A nanobody against a Bacillus Tad2 family protein

A glutamate sits in the middle of this site, on a short helix of the target, with leucines and a valine close around it. The target is a Thoeris anti-defense Tad2 family protein from Bacillus, and the binder is a nanobody. All structures and binding effects described here are computed, and none has been measured.

Target sequence: MERLLMEFNEALVLLKSGKKITRESKRKPPFIALDGSDIMEKCGHPISGYGTYTPWKPTQVDILASEWVEA

Starting nanobody: DVQLVESGGGLVQPGGSLRLSCAASGRTISNYPMGWFRQAPGKAREFVVAIFPGDVTADAVSLEGRFTISRDNAKNTVYLQINSLRPEDTAVYYCASKTPRGTSIMNPNNPGLYWGQGTLVTVSS

This is the structural model for those sequences.
Amino acid sequence: MERLLMEFNEALVLLKSGKKITRESKRKPPFIALDGSDIMEKCGHPISGYGTYTPWKPTQVDILASEWVEA
Amino acid sequence: DVQLVESGGGLVQPGGSLRLSCAASGRTISNYPMGWFRQAPGKAREFVVAIFPGDVTADAVSLEGRFTISRDNAKNTVYLQINSLRPEDTAVYYCASKTPRGTSIMNPNNPGLYWGQGTLVTVSS
Repeated sequence: MERLLMEFNEALVLLKSGKKITRESKRKPPFIALDGSDIMEKCGHPISGYGTYTPWKPTQVDILASEWVEA
Repeated sequence: DVQLVESGGGLVQPGGSLRLSCAASGRTISNYPMGWFRQAPGKAREFVVAIFPGDVTADAVSLEGRFTISRDNAKNTVYLQINSLRPEDTAVYYCASKTPRGTSIMNPNNPGLYWGQGTLVTVSS
């Protein structure tokens, strides 16, 4: 099924509601989610399977992207 | 192939309430962002409110929460509840649906939206 692609302003609505978001162009983590009032990035470690969960630092590319999807 | 048909417009007094309906065909509305826009005489079309898959909603801050979107998936119909109506709410109200690859449902200038023909709401004393 074709995934719904979103601009960041739409994806941000979903993020604020508690949904996980990511860029379609990325295969695996990172995904972006709320943790309380913080916006966090979950990154997978490719070798160990251990992930990291750090504050998200959006880039201009992220803000301007048009292929955001619900994760 | 997607068709949206708005209904429920009419004449209302200030302070009143009205519910608009948008019957959709050619698409299962639960899978796509749906939205309401309005265009007052001589004004540009403006975003009012949207509903996303999973029933997440967003509204225009300037409307002070007076506009509520909902949907009935069994009837494939989206609703707009308008409360505390004011004369400045007089406009043609349009239902819109986003394509999977279109731009934002919240952008009134998005050529990738499917639009209904509109329903007129008139608020006058």

Numbering runs sequentially along each chain and follows no antibody scheme. The glutamate is the target's Glu10, which shares its helix with Asn9, Val13, Leu14 and Ser17 and follows a loop running from Glu2 to Glu7. The nanobody's CDR2 lies against the helix, CDR1 reaches the target's Leu4, and CDR3 follows the loop to Glu10. Each variant is built on the best design so far, the working design, and compared with it. Mutations are always in the nanobody, and the residues they contact are the target's.

We begin with Asn107→Asp, at a CDR3 position with no steady hold on the target. Predicted binding is stronger, and this becomes the working design. The aspartate makes no steady contact either, so any benefit is presumably indirect, perhaps through the shape of the loop.

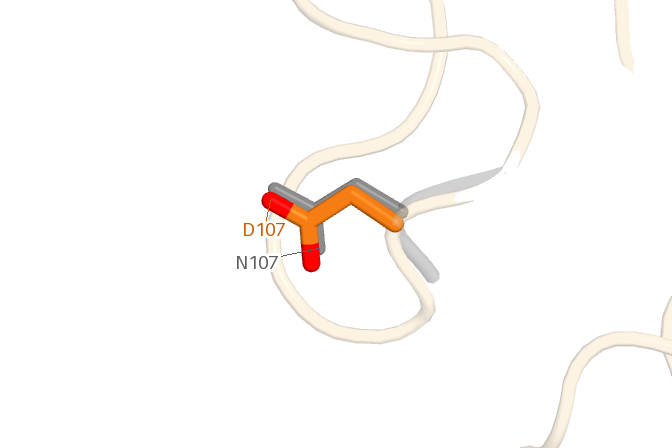
Asn107→Asp, with the old side chain gray and the new one orange; target residues, blue in the close-ups, are too distant to appear here. Throughout, dashed lines are the polar contacts of just the one model drawn; a bond that most other predictions lack is treated as absent in the text.

Gly102→His replaces a CDR3 glycine that only grazes the target's Leu5. The variant underperforms in silico and is set aside. It has no reliable pose to inspect, but the loop may need glycine's flexibility or small size.

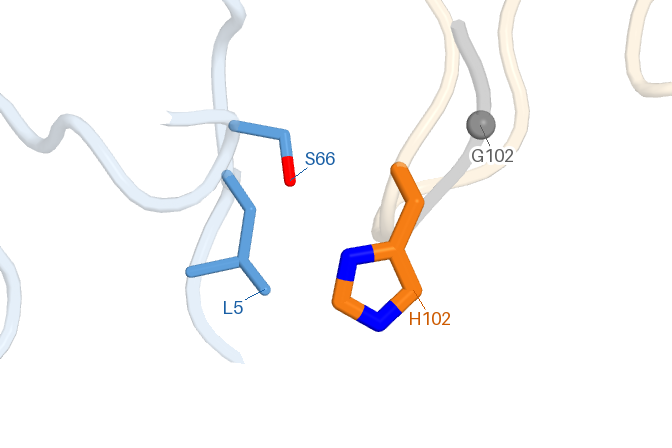
Gly102→His beside the target's Leu5 and Ser66.

Phe52→Lys changes the CDR2 ring that rests on Glu10, Val13 and Leu14 of the target helix. Predicted affinity falls sharply, and no convincing complex emerges. Lysine could in principle pair with Glu10, but it is probably a poor cover for the hydrophobic valine and leucine.

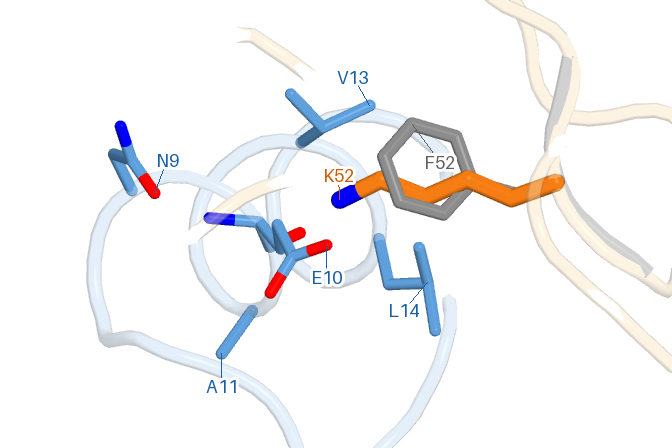
Phe52→Lys, laid onto the earlier pose, with the target's Asn9, Glu10, Ala11, Val13 and Leu14.

In CDR3, Ser104→Gln lengthens a residue that lies against Glu7 and Glu10 and hydrogen-bonds to Asn9. The mutation is expected to hurt badly, and the nanobody's placement becomes uncertain. Glutamine is still polar, so its length is the likelier problem.

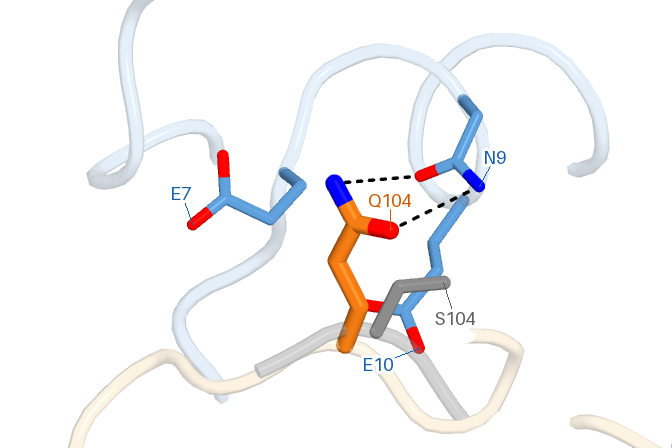
Ser104→Gln near the target's Glu7, Asn9 and Glu10.

The next variant pairs Pro53→Ile with Ile105→Asn. The CDR2 proline touches the target's Leu4, while the CDR3 isoleucine uses its backbone to hydrogen-bond to Glu10. Predicted binding is much weaker, with no dependable pose. Either mutation could unsettle its loop, and their effects cannot be separated.

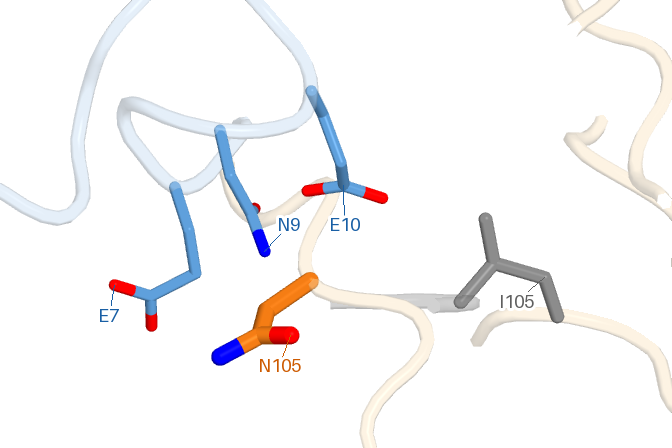
Ile105→Asn, laid onto the earlier pose, with the target's Glu7, Asn9 and Glu10.

Gly54→Asp comes together with Met106→Arg. The CDR2 glycine has no lasting contact, whereas the CDR3 methionine lies across Asn9, Glu10 and Val13. The pair is predicted to be strongly deleterious and yields no credible binding mode. Putting a charge against Val13 may be costly, though the aspartate could also be responsible.

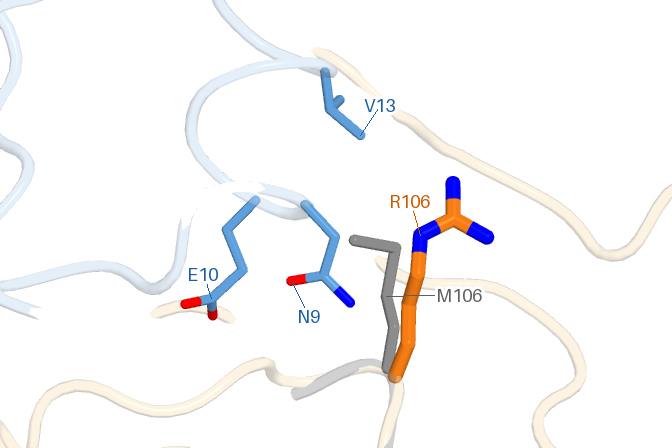
Met106→Arg, laid onto the earlier pose, with the target's Asn9, Glu10 and Val13.

Phe52→Leu revisits the ring over Glu10, Val13 and Leu14, joined by Thr57→Ala at a CDR2 residue that just brushes Val13. This variant underperforms by a wide margin in silico and cannot be placed with confidence. Hydrophobicity alone may not replace the flat ring, although the threonine's removal clouds that reading.

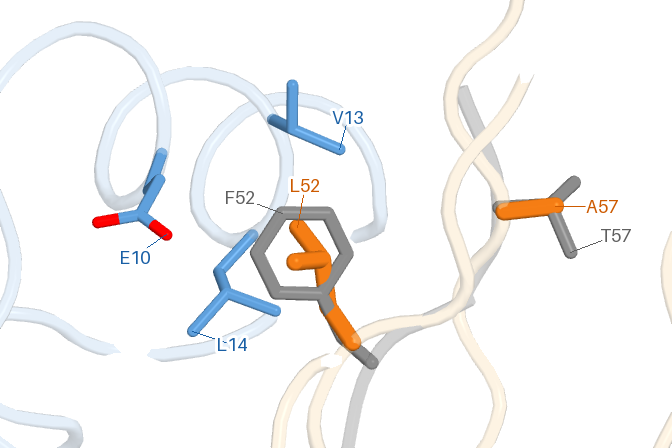
Phe52→Leu and Thr57→Ala by the target's Glu10, Val13 and Leu14.

Ser104→Asn returns to the serine that meets Glu7 and Glu10 and bonds to Asn9. Predicted affinity rises, and the mutation is carried forward. Asparagine preserves those contacts and adds a hydrogen bond to Glu7, although the nanobody's Met106 loses touch with Asn9. One methylene shorter than glutamine, it seems to place its amide at the right distance for both polar partners.

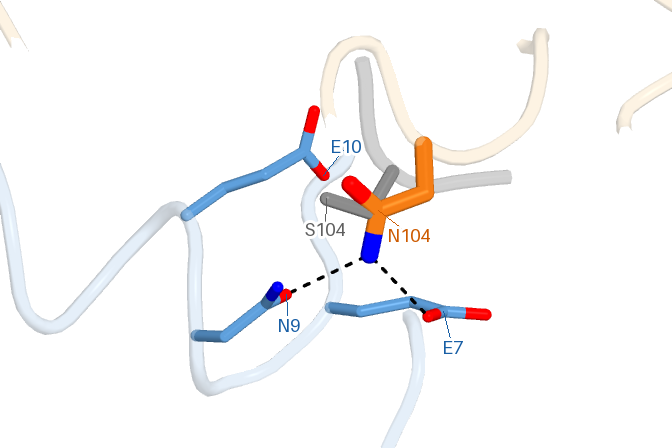
Ser104→Asn with the target's Glu7, Asn9 and Glu10.

Next door, Ile105→Val trims a residue that now leans on Glu10 as well as bonding to it through the backbone. Predicted binding is far weaker, and no trustworthy pose remains. The contacts do not explain so large an effect from one methyl group; perhaps isoleucine braces CDR3 so that its backbone faces the glutamate.

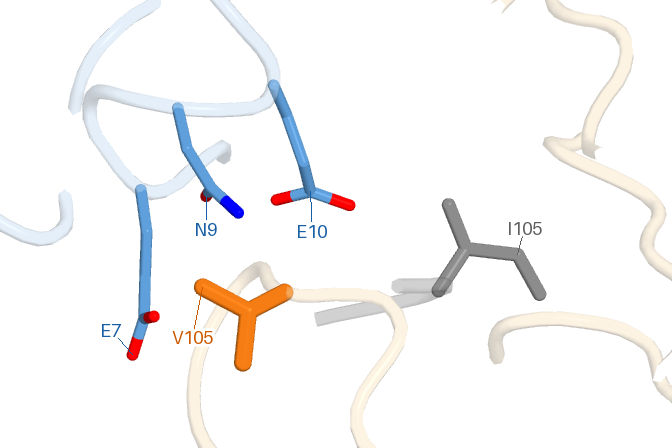
Ile105→Val, laid onto the earlier pose, with the target's Glu7, Asn9 and Glu10.

Pro33→Glu alters the CDR1 contact with Leu4, and the accompanying Thr103→Ala alters a CDR3 residue in marginal contact with Leu5 and Glu10. Together they are expected to hurt severely, leaving the complex ill defined. A carboxylate beside Leu4 and near Glu10 looks unfavorable, but the alanine may contribute.

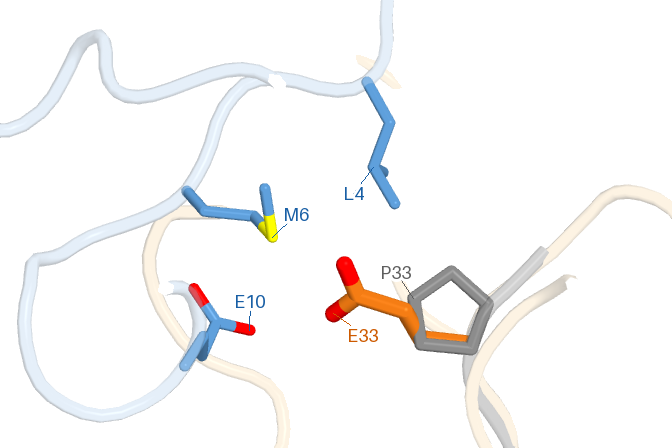
Pro33→Glu, laid onto the earlier pose, with the target's Leu4, Met6 and Glu10.

Pro33→Lys puts the opposite charge beside Leu4, along with Pro100→Ile, where the CDR3 proline touches Glu2 and makes a backbone-to-backbone hydrogen bond with Leu5. Predicted affinity drops steeply, again without a reliable pose. Lysine may suit the leucine no better than glutamate does, though both loops also lose a proline's rigidity.

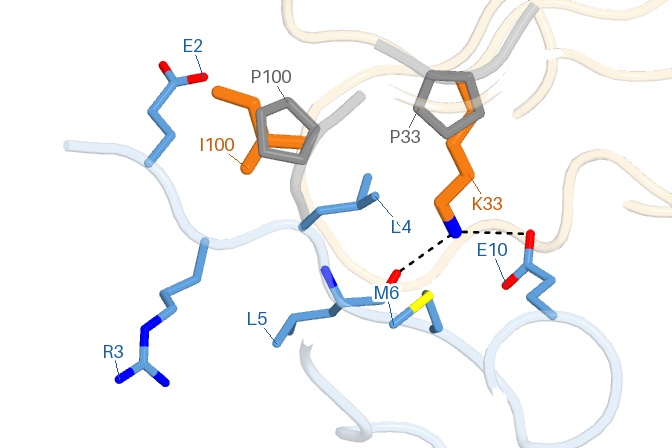
Pro33→Lys and Pro100→Ile with the target's Glu2 to Met6 and Glu10.

Pro33→Asp and Phe52→Trp then change both the contact with Leu4 and the ring over Glu10, Val13 and Leu14. The combination is predicted to be highly deleterious, and its pose is doubtful. The larger indole may crowd the helix, or the aspartate may be misplaced in nonpolar surroundings.

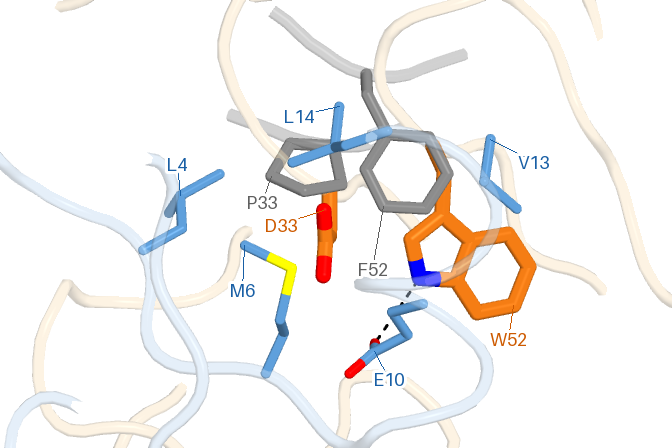
Phe52→Trp and Pro33→Asp with the target's Leu4, Met6, Glu10, Val13 and Leu14.

Ala58→Val enlarges a CDR2 residue resting on Val13, while Arg101→Ser shortens a CDR3 residue that at this stage only skims Glu2 and Leu5. Predicted binding is weaker, so neither is kept. Val58 still meets Val13, but Ser101 has no steady partner. The nanobody's Thr103 gains hydrogen bonds to Glu7, while its Val56 leaves Val13, Pro100 loses the backbone bond to Leu5, and Asn104 no longer lies against Glu10. Those losses apparently outweigh the gain.

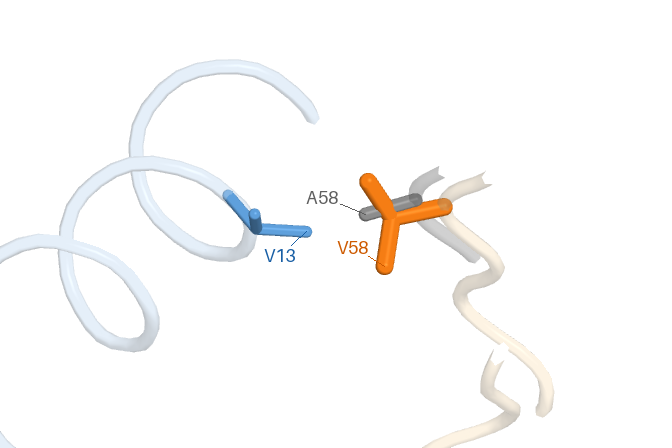
Ala58→Val against the target's Val13.

Val56→Ser is combined with Lys98→Arg. The CDR2 valine contacts Val13, Leu14 and Ser17; the CDR3 lysine contacts Leu4 and Glu10, forms a salt bridge with the latter and hydrogen-bonds to the Leu5 backbone. The variant outperforms in silico and becomes the working design. Ser56 stays against Val13 and Leu14 and hydrogen-bonds to Ser17 and Lys19, suggesting that a hydroxyl suits this polar end of the helix. Arg98 keeps the salt bridge and the bond to Leu5, though not the lysine's packing. Elsewhere in the nanobody, Phe52 reaches Met6, the Gly54 backbone bonds to Lys19, and Arg101 pairs with Glu2. Neither mutation can be credited alone.

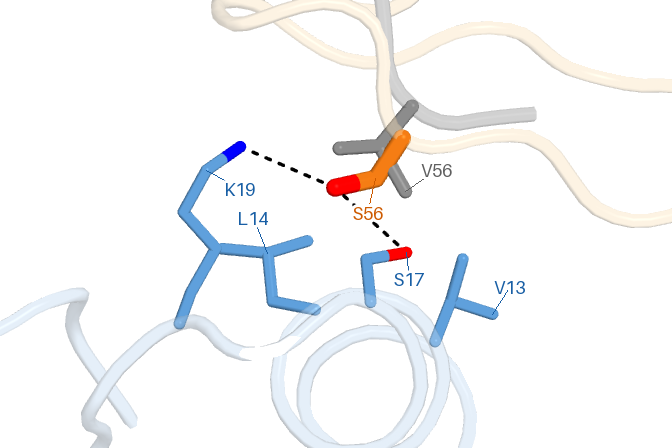
Val56→Ser with the target's Val13, Leu14, Ser17 and Lys19.

Gly54→His and Pro100→Leu change two residues with backbone hydrogen bonds, the glycine to Lys19 and the proline, which also touches Glu2, to Leu5. The pair is predicted to be beneficial, and both are retained. The backbone bonds survive, His54 adds a hydrogen bond to Glu70 on a target strand, and Leu100 contacts Leu4 as well as Glu2, while the nanobody's Asn31 lets go of Met1. Either new contact could account for the gain. Evidently position 100 can do without proline.

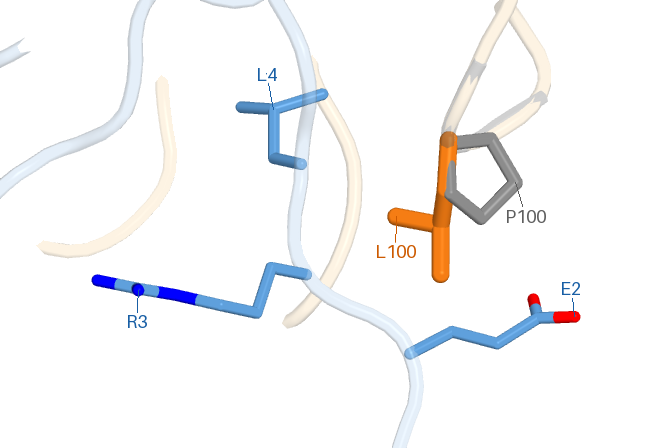
Pro100→Leu beside the target's Glu2, Arg3 and Leu4.

Arg101→Tyr replaces an arginine that now lies along Leu5 and forms a salt bridge with Glu24. Predicted affinity falls a long way, and the mutation is dropped. The nanobody shifts, with Tyr101 against Leu4 and Ser66, and its Asn31 and Tyr32 engaging the target's loop around Arg3 and Leu4. Phe52 comes off Val13 and Leu14, and His54 loses Lys19. The arginine's reach toward acidic residues may help hold the whole interface in register.

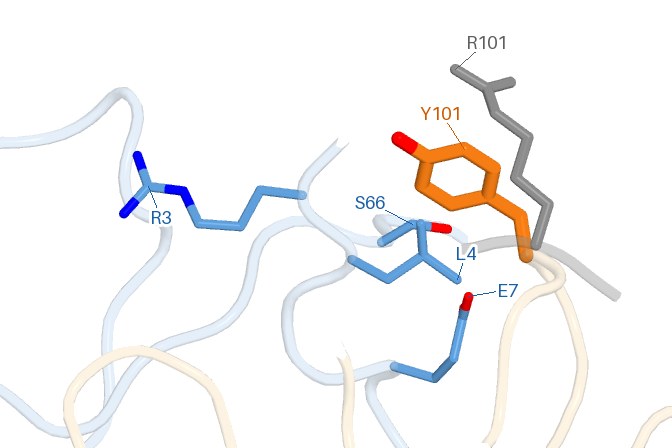
Arg101→Tyr, with the old binder laid onto the new pose, near the target's Arg3, Leu4, Glu7 and Ser66.

Leu100→Phe, at the residue that touches Glu2 and Leu4 and bonds to Leu5, is tried with Ile105→Leu, at the backbone bond to Glu10. Predicted binding is much weaker. Both new residues keep the same contacts, which therefore offer no explanation. The earlier valine result casts suspicion on position 105, but the phenylalanine is not cleared.

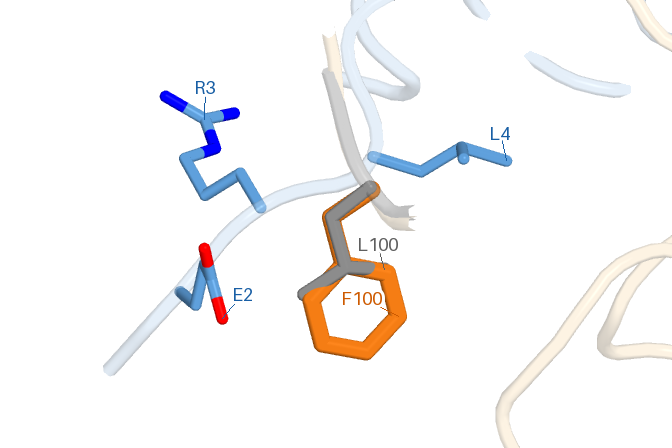
Leu100→Phe beside the target's Glu2, Arg3 and Leu4.

Ser56→Gln extends the residue that touches Leu14 and hydrogen-bonds to Ser17 and Lys19. It underperforms in silico, and the serine stays. Glutamine rests on Leu14 and Ser17 without those hydrogen bonds, and the nanobody's His54 loses its bonds to Lys19 and Glu70. The longer side chain probably holds CDR2 away from these partners.

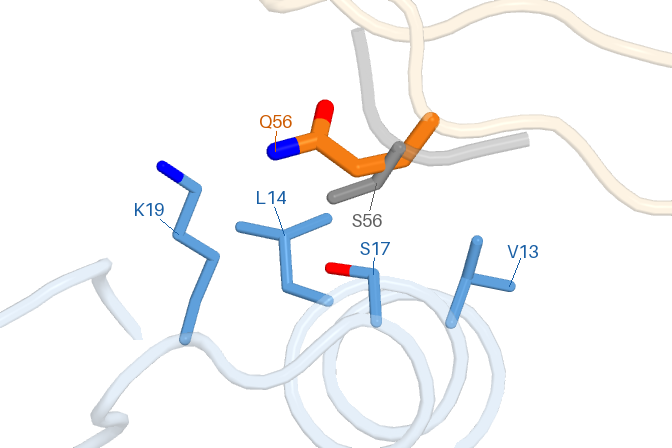
Ser56→Gln with the target's Val13, Leu14, Ser17 and Lys19.

Pro33→Phe and Pro53→Ala replace the prolines that sit against the target's Leu4. This is expected to hurt greatly, and no persuasive pose is found. Both replacements are nonpolar, so fit or loop rigidity probably matters beyond hydrophobicity.

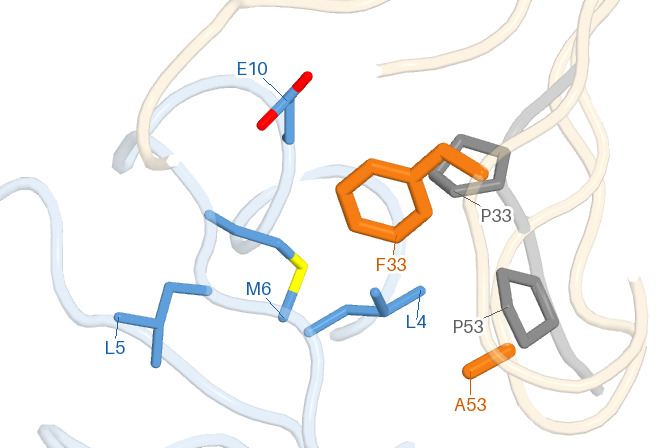
Pro33→Phe and Pro53→Ala with the target's Leu4, Leu5, Met6 and Glu10.

The best design overall carries Gly54→His, Val56→Ser, Lys98→Arg, Pro100→Leu, Ser104→Asn and Asn107→Asp. Its predicted binding is far stronger than that of the starting nanobody, and its interface is modelled with confidence.

Final nanobody: DVQLVESGGGLVQPGGSLRLSCAASGRTISNYPMGWFRQAPGKAREFVVAIFPHDSTADAVSLEGRFTISRDNAKNTVYLQINSLRPEDTAVYYCASRTLRGTNIMDPNNPGLYWGQGTLVTVSS

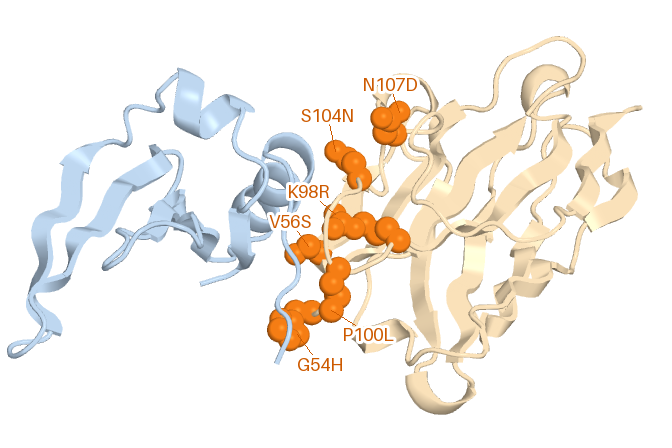
The final complex, with the target pale blue, the nanobody pale orange, and side chains that differ from the start as orange spheres.

The predictions favor a binder that surrounds the target's Glu10, with a salt bridge from a basic residue at 98, a backbone hydrogen bond from Ile105 and the ring of Phe52 alongside. That ring also covers the target's Met6, Val13 and Leu14, with Ala58 and Met106 adding nonpolar contact at Val13. Along the target's loop, they favor Pro33, Pro53 and Leu100 against Leu4, hydrogen bonds to the Leu5 backbone, and Arg101 within reach of an acidic partner. At the edges they favor polar side chains of the right length: Asn104 for Glu7 and Asn9, Ser56 for Ser17 and Lys19, and His54 for Glu70. Asp107 is preferred without any steady contact.

They disfavor glutamine at 56 or 104, lysine at 52, histidine at 102, tyrosine at 101, and even the small step from isoleucine to valine at 105. Every variant that replaces Pro33, Pro53 or Met106 is also predicted to bind much more weakly, but each carries a second mutation, so the case for keeping those residues is less direct.